Designing a minibinder for an ESAT-6-like protein

The target is an ESAT-6-like protein from Actinomycetes.

Target sequence: MSSYRFDFTQADATLTDMNQINTRIKTALSDMESSVERTLQEWTGAAQTQYYASKAAWNQAANEMTIYLEQARNTLLQISDNYGTTEQRHAQIWNDVRGG

Starting binder sequence: DEELEEELERARRYLAELAARRDAIQDDISELGRKAVRLRRLIGPDEGGDEDEDRDILEFFRPPRDLVDLIFLVVLLPLKAMLAEKEAAPPPPR

Co-folded model of the target and the binder:
Amino acid sequence: MSSYRFDFTQADATLTDMNQINTRIKTALSDMESSVERTLQEWTGAAQTQYYASKAAWNQAANEMTIYLEQARNTLLQISDNYGTTEQRHAQIWNDVRGG
Amino acid sequence: DEELEEELERARRYLAELAARRDAIQDDISELGRKAVRLRRLIGPDEGGDEDEDRDILEFFRPPRDLVDLIFLVVLLPLKAMLAEKEAAPPPPR
Repeated sequence: MSSYRFDFTQADATLTDMNQINTRIKTALSDMESSVERTLQEWTGAAQTQYYASKAAWNQAANEMTIYLEQARNTLLQISDNYGTTEQRHAQIWNDVRGG
Repeated sequence: DEELEEELERARRYLAELAARRDAIQDDISELGRKAVRLRRLIGPDEGGDEDEDRDILEFFRPPRDLVDLIFLVVLLPLKAMLAEKEAAPPPPR
């Protein structure tokens, strides 16, 4: 399939664009958190607890998305470049996929 | 009493503003999801074997959903499968 390499180049460009969107998402989350903390200290403890729980979940997801996008870019580069320590990288990649 | 009402109104307006910011973030996540579908098509093999996979990907874009699960299903897992296939097989024929 001669288009394989062409799709590979566009895939890298798409990953770059996705990384920029993810950065914009993280910045928007940080800005929202700063704005809320200025005001939330005047709220009841129950409202604060609910807000912090939701924010913690979003922050964790955004941070994991950053990590996975970096892994996806590294994997794409490995496919393009053919690394020499294949067996170690296979084990590490599959362990990451399984969540281990 | 009146001060409590003013504080409640201020809190409601601030929560509405936060909800609008949350909606904008959800719109960016949906855009990220559409790009993930495109990435899957750019990286995937040409046989196009999984219309069910495309439907599953689009279903994740209803968020709020865990962003980590979305990236894992759409981007990372297919890339790792391609890496394993490439290192086990010779270059594909023309």

All structures and binding outcomes here are computer predictions, not measurements.

1. Would a variant with tryptophan in place of the binder's Lys86 bind less well than the incumbent, the starting design? No, it is predicted to bind about as well. The lysine, on helix 2, only grazes target Ile79, and the bulky ring finds no lasting partner. The binder shifts and gains packing elsewhere, without net benefit.

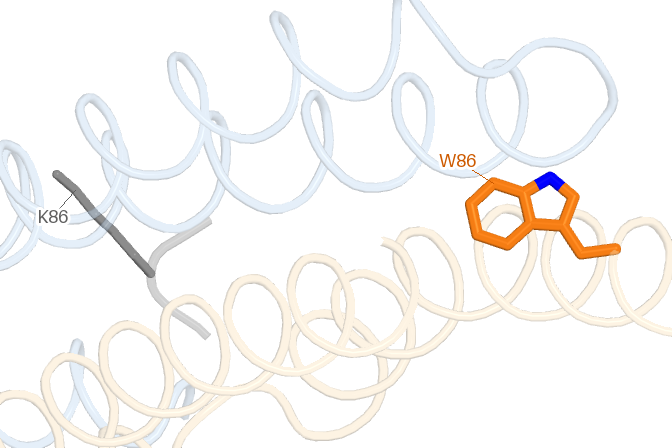
Tryptophan (orange) in place of Lys86 (gray), with target residues, otherwise blue, too distant to draw. Throughout, dashed lines are the polar contacts of just the one model drawn; the text follows the consensus of the predictions, so the two can differ.

2. Does binding survive aspartate in place of Leu32 and tyrosine in place of Leu76 intact? No, predicted binding weakens sharply, and the binder cannot be placed reliably. Leu32, on helix 1, nestles among target Met18, Ile21 and Met65, while Leu76, on helix 2, meets target Tyr68. Burying a charge in that oily patch is a likely cause, though neither swap is tested alone.

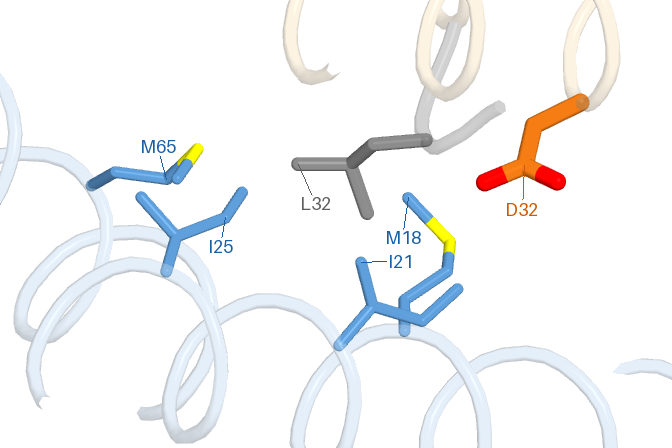
Aspartate in place of Leu32, with target Met18, Ile21, Ile25 and Met65.

3. Does the variant with threonine in place of Val68 and alanine in place of Met82 hold the target more tightly? Seemingly not; its modelled grip stays similar. These helix 2 positions give up packing against target Ala61 and a faint touch on target Ile79. As the binder shifts, its Phe60 reaches target Tyr68, perhaps compensating.

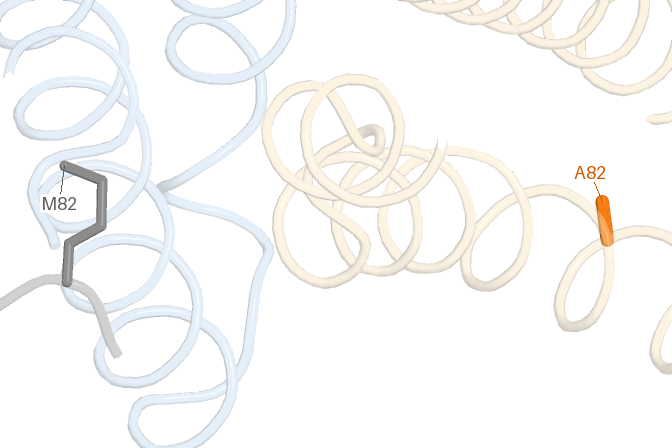
Alanine in place of Met82, with no target residue nearby.

4. What is your best estimate: do tyrosine in place of Arg22 and glutamine in place of Glu87 strengthen, weaken or preserve binding? They weaken it, by this prediction, leaving the binding mode uncertain. Arg22, on helix 1, merely brushes target Trp58, and Glu87, on helix 2, has no stable partner on the target, so the contacts do not explain the loss.

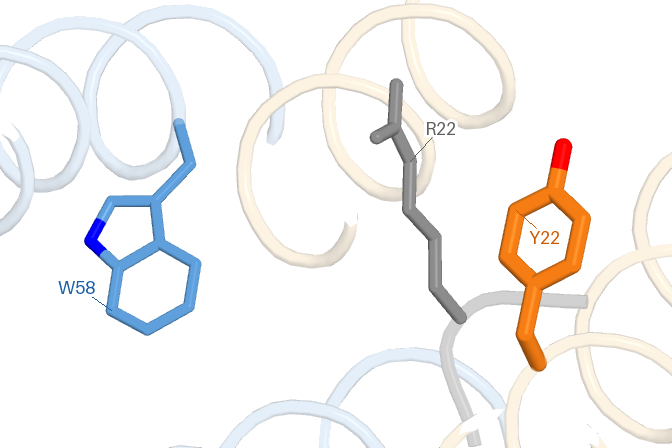
Tyrosine in place of Arg22, with target Trp58.

5. Do arginine in place of Leu42 and aspartate in place of Lys80 make this a better binder? No, a far worse one is predicted, with no dependable placement. Leu42, on helix 1, rests against target Gln10 and Ala11, whereas Lys80, on helix 2, makes no lasting contact. A long, charged arginine may fit poorly in the leucine's spot, but either swap could contribute.

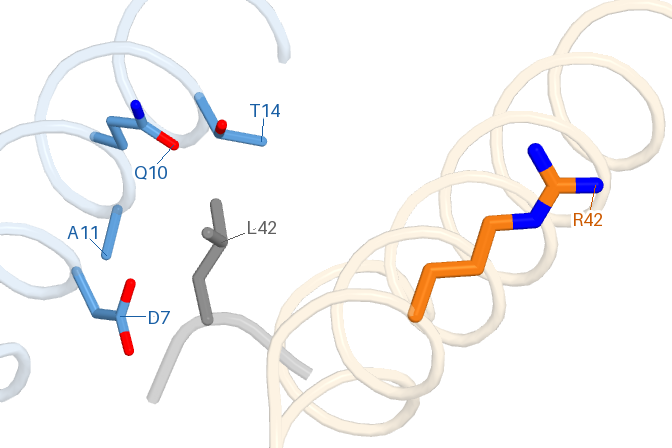
Arginine in place of Leu42, with target Asp7, Gln10, Ala11 and Thr14.

6. Would a variant with glutamate in place of Tyr14 and tyrosine in place of Phe72 bind less well than the incumbent? No, it is expected to bind about as well. Tyr14, on helix 1, hydrogen-bonds to target Ser35 and the Val36 backbone and leans on target Thr39; glutamate only skims that threonine. Position 72, on helix 2, has no firm contact either way. The binder shifts, and it is unclear why the lost bonds cost so little.

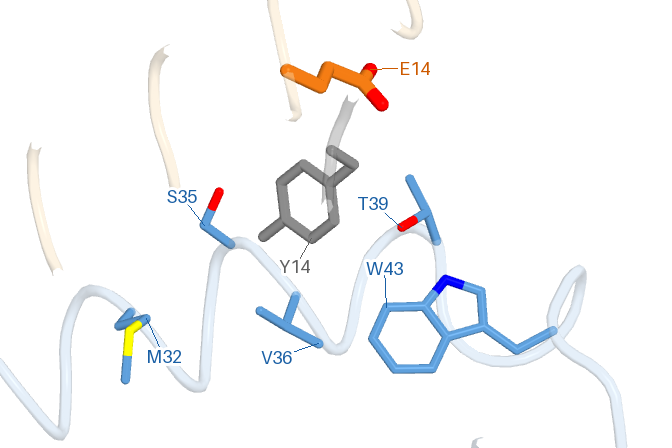
Glutamate in place of Tyr14, with target residues including Ser35, Val36 and Thr39.

7. Does binding survive tryptophan in place of Glu31 intact? No, computed binding weakens, and the docking becomes uncertain. This helix 1 glutamate lies against target Ile21 and forms a salt bridge with target Arg24. A neutral ring cannot replace that charge pairing, which may explain the decline.

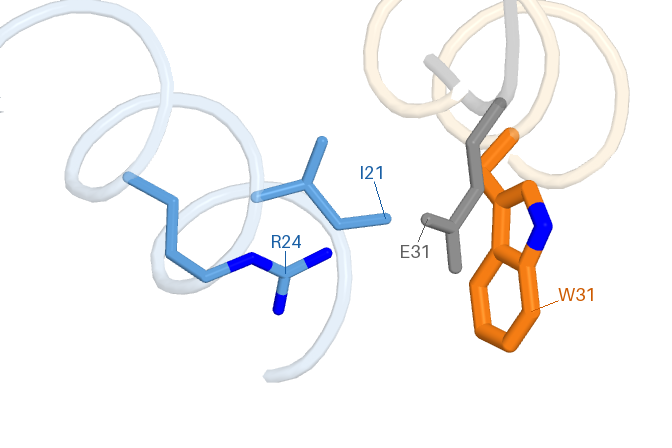
Tryptophan in place of Glu31, with target Ile21 and Arg24.

8. Does the variant with tyrosines in place of Leu18 and Lys86 hold on more tightly? Seemingly not; its predicted grip loosens, and no clear arrangement emerges. Leu18, on helix 1, touches target Met32, while Lys86 hardly reaches target Ile79. Since position 86 tolerates tryptophan, suspicion falls on the larger, more polar side chain at 18, though this is unproven.

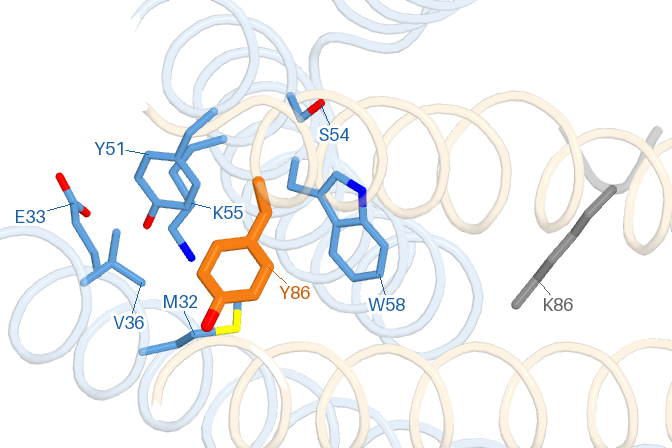
Tyrosine in place of Lys86, with target residues including Met32, Tyr51 and Trp58.

9. Would you estimate that methionine in place of Ile25 and phenylalanine in place of Ile29 strengthen, weaken or preserve binding? They preserve it, by this computed estimate. On the binder's helix 1, position 25 keeps target Ala28 and Leu29 but trades Trp58 for Met32, while the new ring at 29 meets target Ile25 and Trp58. This hydrophobic stretch seems to accept several nonpolar shapes, with some repositioning.

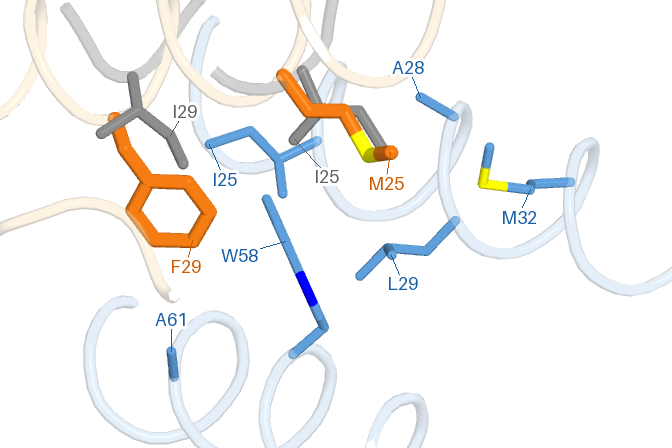
Methionine and phenylalanine in place of binder Ile25 and Ile29, with target residues including Ile25, Leu29, Met32 and Trp58.

10. Does glutamine in place of Leu67 make this a better binder? Yes, it is predicted to, and this variant becomes the incumbent. The helix 2 leucine sits against target Ala61 and Met65; glutamine lies against target Trp58 instead. The binder shifts, bringing its Val68 and Ile71 onto that tryptophan and its Phe61 onto target Met65. The gain may come from this wider repacking, with glutamine's polar tip better suited to partial exposure.

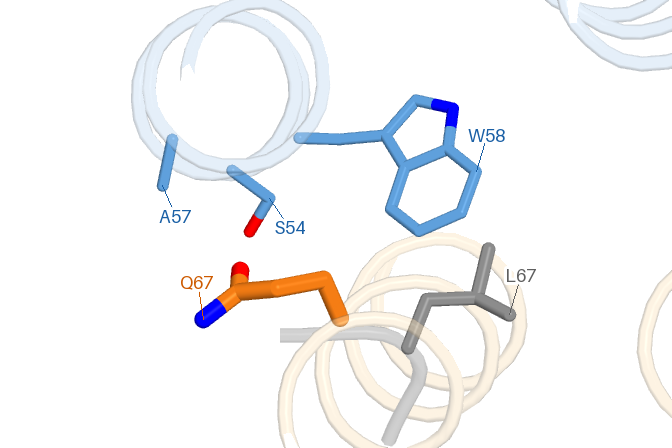
Glutamine in place of Leu67, with target Ser54, Ala57 and Trp58.

11. Would a variant with glutamine in place of Asp28 and isoleucine in place of Phe72 bind less well than the new incumbent? Yes, less well, as modelled. On helix 1, glutamine gains a hydrogen bond to the backbone of target Ile25 but loses aspartate's contact with target Ile21 and its salt bridge to Arg24. Position 72 loses only a glancing touch on target Met32. The missing charge is a plausible cause, though not isolated.

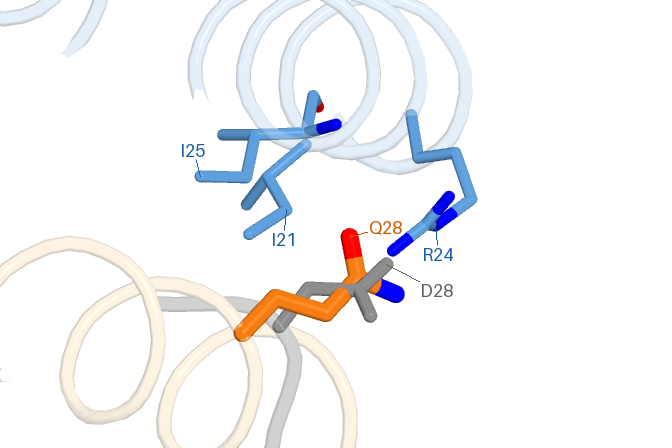
Glutamine in place of Asp28, with target Ile21, Arg24 and Ile25.

12. Does binding survive isoleucine in place of Leu32 and glycine in place of Val68 intact? No, predicted binding falls steeply, with no trustworthy docking. In the incumbent, Leu32 fits among target Met18, Ile21 and Ile25, and Val68 meets target Trp58. Isoleucine branches differently, while glycine removes a side chain and tends to loosen helices; either or both could be responsible.

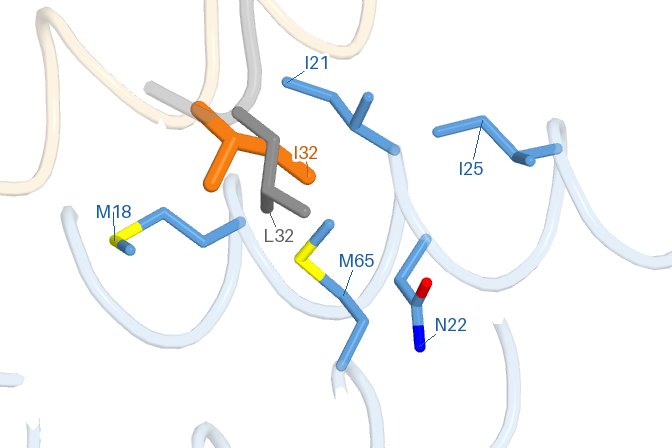
Isoleucine in place of Leu32, with target residues including Met18, Ile21 and Ile25.

13. Does the variant with histidine in place of Tyr14 hold on more tightly? Seemingly not; its computed grip loosens greatly, and its position becomes unclear. The tyrosine now hydrogen-bonds to target Ser35 and Thr39. Losing those bonds is not a full explanation, because glutamate is tolerated here in variant 6, albeit with a second swap and on the earlier incumbent.

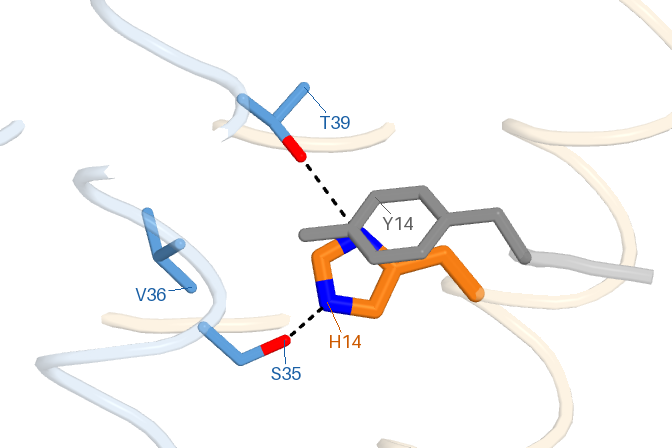
Histidine in place of Tyr14, with target Ser35, Val36 and Thr39.

14. By your best estimate, does tryptophan in place of Ile29 strengthen, weaken or preserve binding? It preserves it, by this prediction. The large ring keeps isoleucine's contact with target Trp58 and adds target Ile25, Ala61 and Ala62, while binder Pro64 leaves target Met65. There appears to be room for bulk here, but little reward.

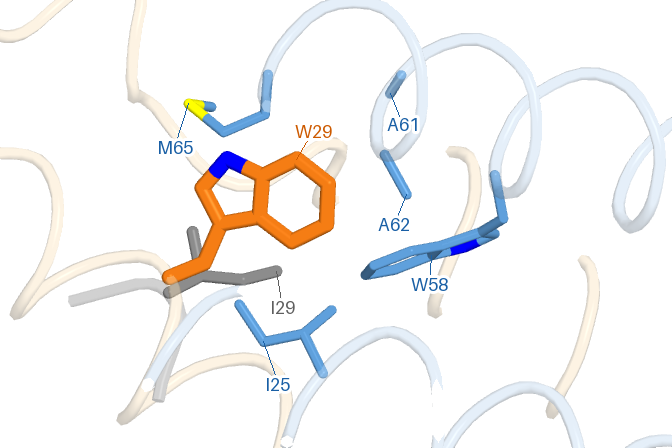
Tryptophan in place of Ile29, with target Ile25, Trp58, Ala61, Ala62 and Met65.

15. Does proline in place of Asp56 make this a better binder? No, a worse one is predicted. Neither residue engages the target steadily, yet binder Arg38, Ile43 and Asp46 lose their holds on target Gln10, Phe6 and Ser3. Proline lacks the backbone hydrogen that helices use for bonding, so it may distort helix 2 and disturb contacts farther off.

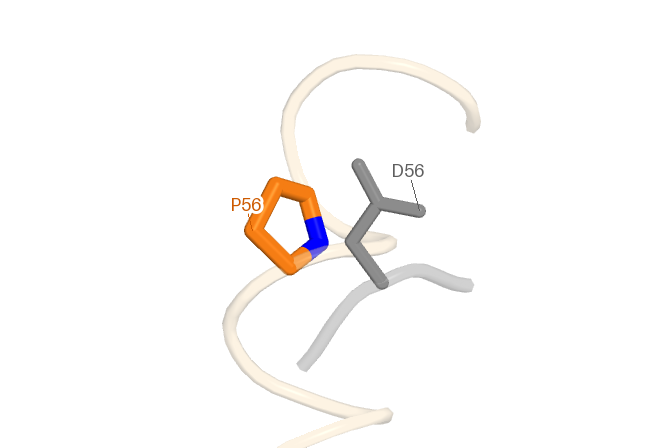
Proline in place of Asp56, with no target residue nearby.

16. Would a variant with aspartate in place of Phe60 bind less well than the incumbent? Yes, weaker binding is expected. This helix 2 position exchanges a faint contact with target Arg98 for one with target Tyr68. The cost may be indirect: the binder shifts, and its Leu39 and Ile43 come away from target Leu15 and Phe6.

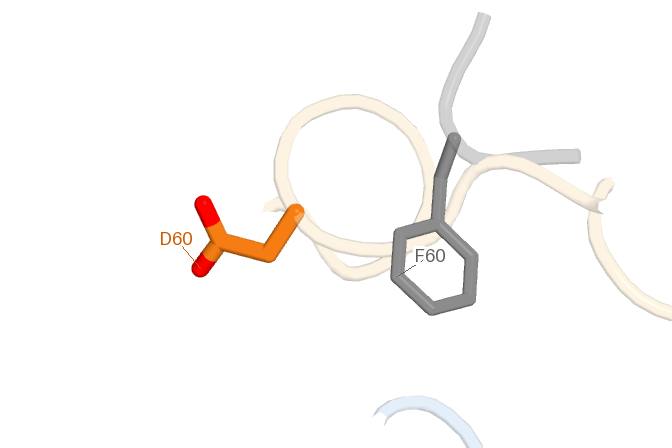
Aspartate in place of Phe60, with no target residue close enough to draw.

17. Does binding survive serine in place of Pro63 and glutamate in place of Asp66 intact? Yes, and predicted binding improves greatly, so both swaps join Gln67 in the incumbent. Neither helix 2 position holds the target before or after. Elsewhere, binder Phe60 gains target Glu64, and binder Ile71 moves from target Trp58 to Met32 and Lys55. Both new residues generally sit more easily within a helix, so the pair may help helix 2 settle against the target.

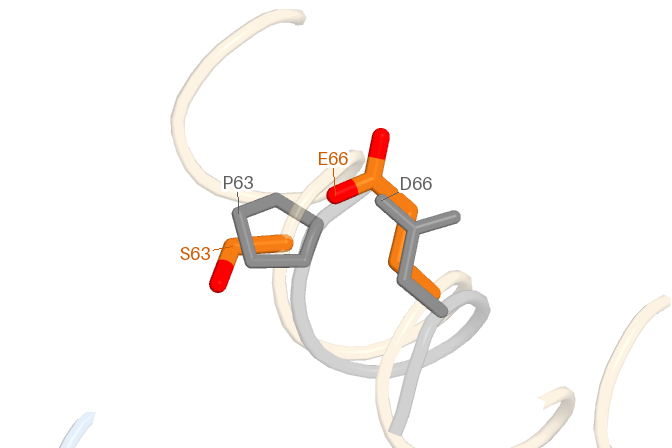
Serine and glutamate in place of Pro63 and Asp66, with no target residue nearby.

18. Does the variant with alanine in place of Leu42 hold on more tightly? Seemingly not; its modelled grip is far looser. Packing against target Gln10 and Ala11 gives way to a backbone hydrogen bond with target Asp7, and the binder's distant Ile71 loses contacts too. Together with variant 5, this suggests the site needs a sizeable nonpolar side chain.

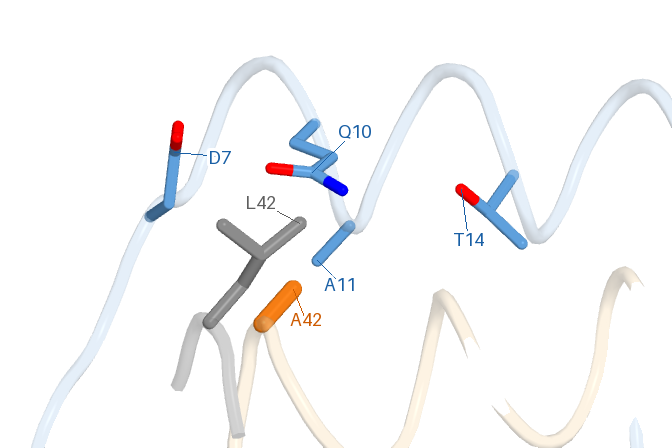
Alanine in place of Leu42, with target Asp7, Gln10, Ala11 and Thr14.

The best design is variant 17, carrying Ser63, Glu66 and Gln67. Its interface is confidently modelled, and it is predicted to bind far better than the starting design.

Final sequence: DEELEEELERARRYLAELAARRDAIQDDISELGRKAVRLRRLIGPDEGGDEDEDRDILEFFRSPREQVDLIFLVVLLPLKAMLAEKEAAPPPPR

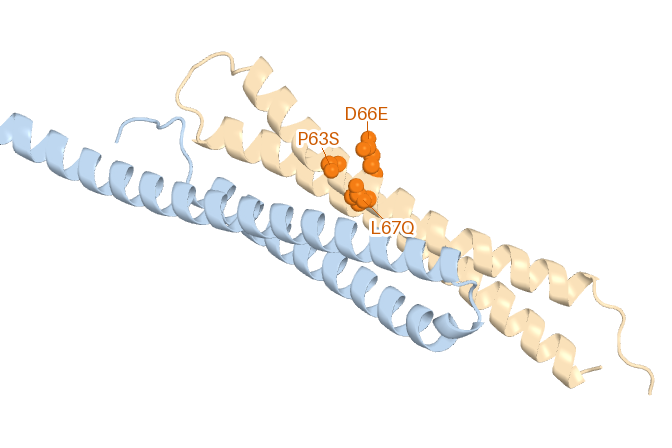
The final complex, with the target pale blue, the binder pale orange and the changed side chains as orange spheres.

What does this target want from a binder? On helix 1, the predictions favor nonpolar packing flanked by complementary charges. Leucine is preferred at 42, against target Gln10 and Ala11, and probably at 32, among target Met18, Ile21 and Ile25. Acidic residues suit 28 and 31, near target Arg24, while binder Lys35 pairs with target Asp17. Positions 25 and 29 accept other hydrophobic side chains without gain.

On helix 2, the predictions favor glutamine at 67, beside target Trp58, and serine at 63 together with glutamate at 66. In that arrangement, binder Phe60 and Phe61 cover target Met65 and Tyr68, and binder Ile71, Phe72 and Val75 spread over the target's Leu29, Met32, Trp43 and Tyr51.

The predictions argue against alanine at binder position 42, histidine at 14, tryptophan at 31, proline at 56 and aspartate at 60. Paired swaps also cast doubt on charges at 32 or 42 and on glycine at 68.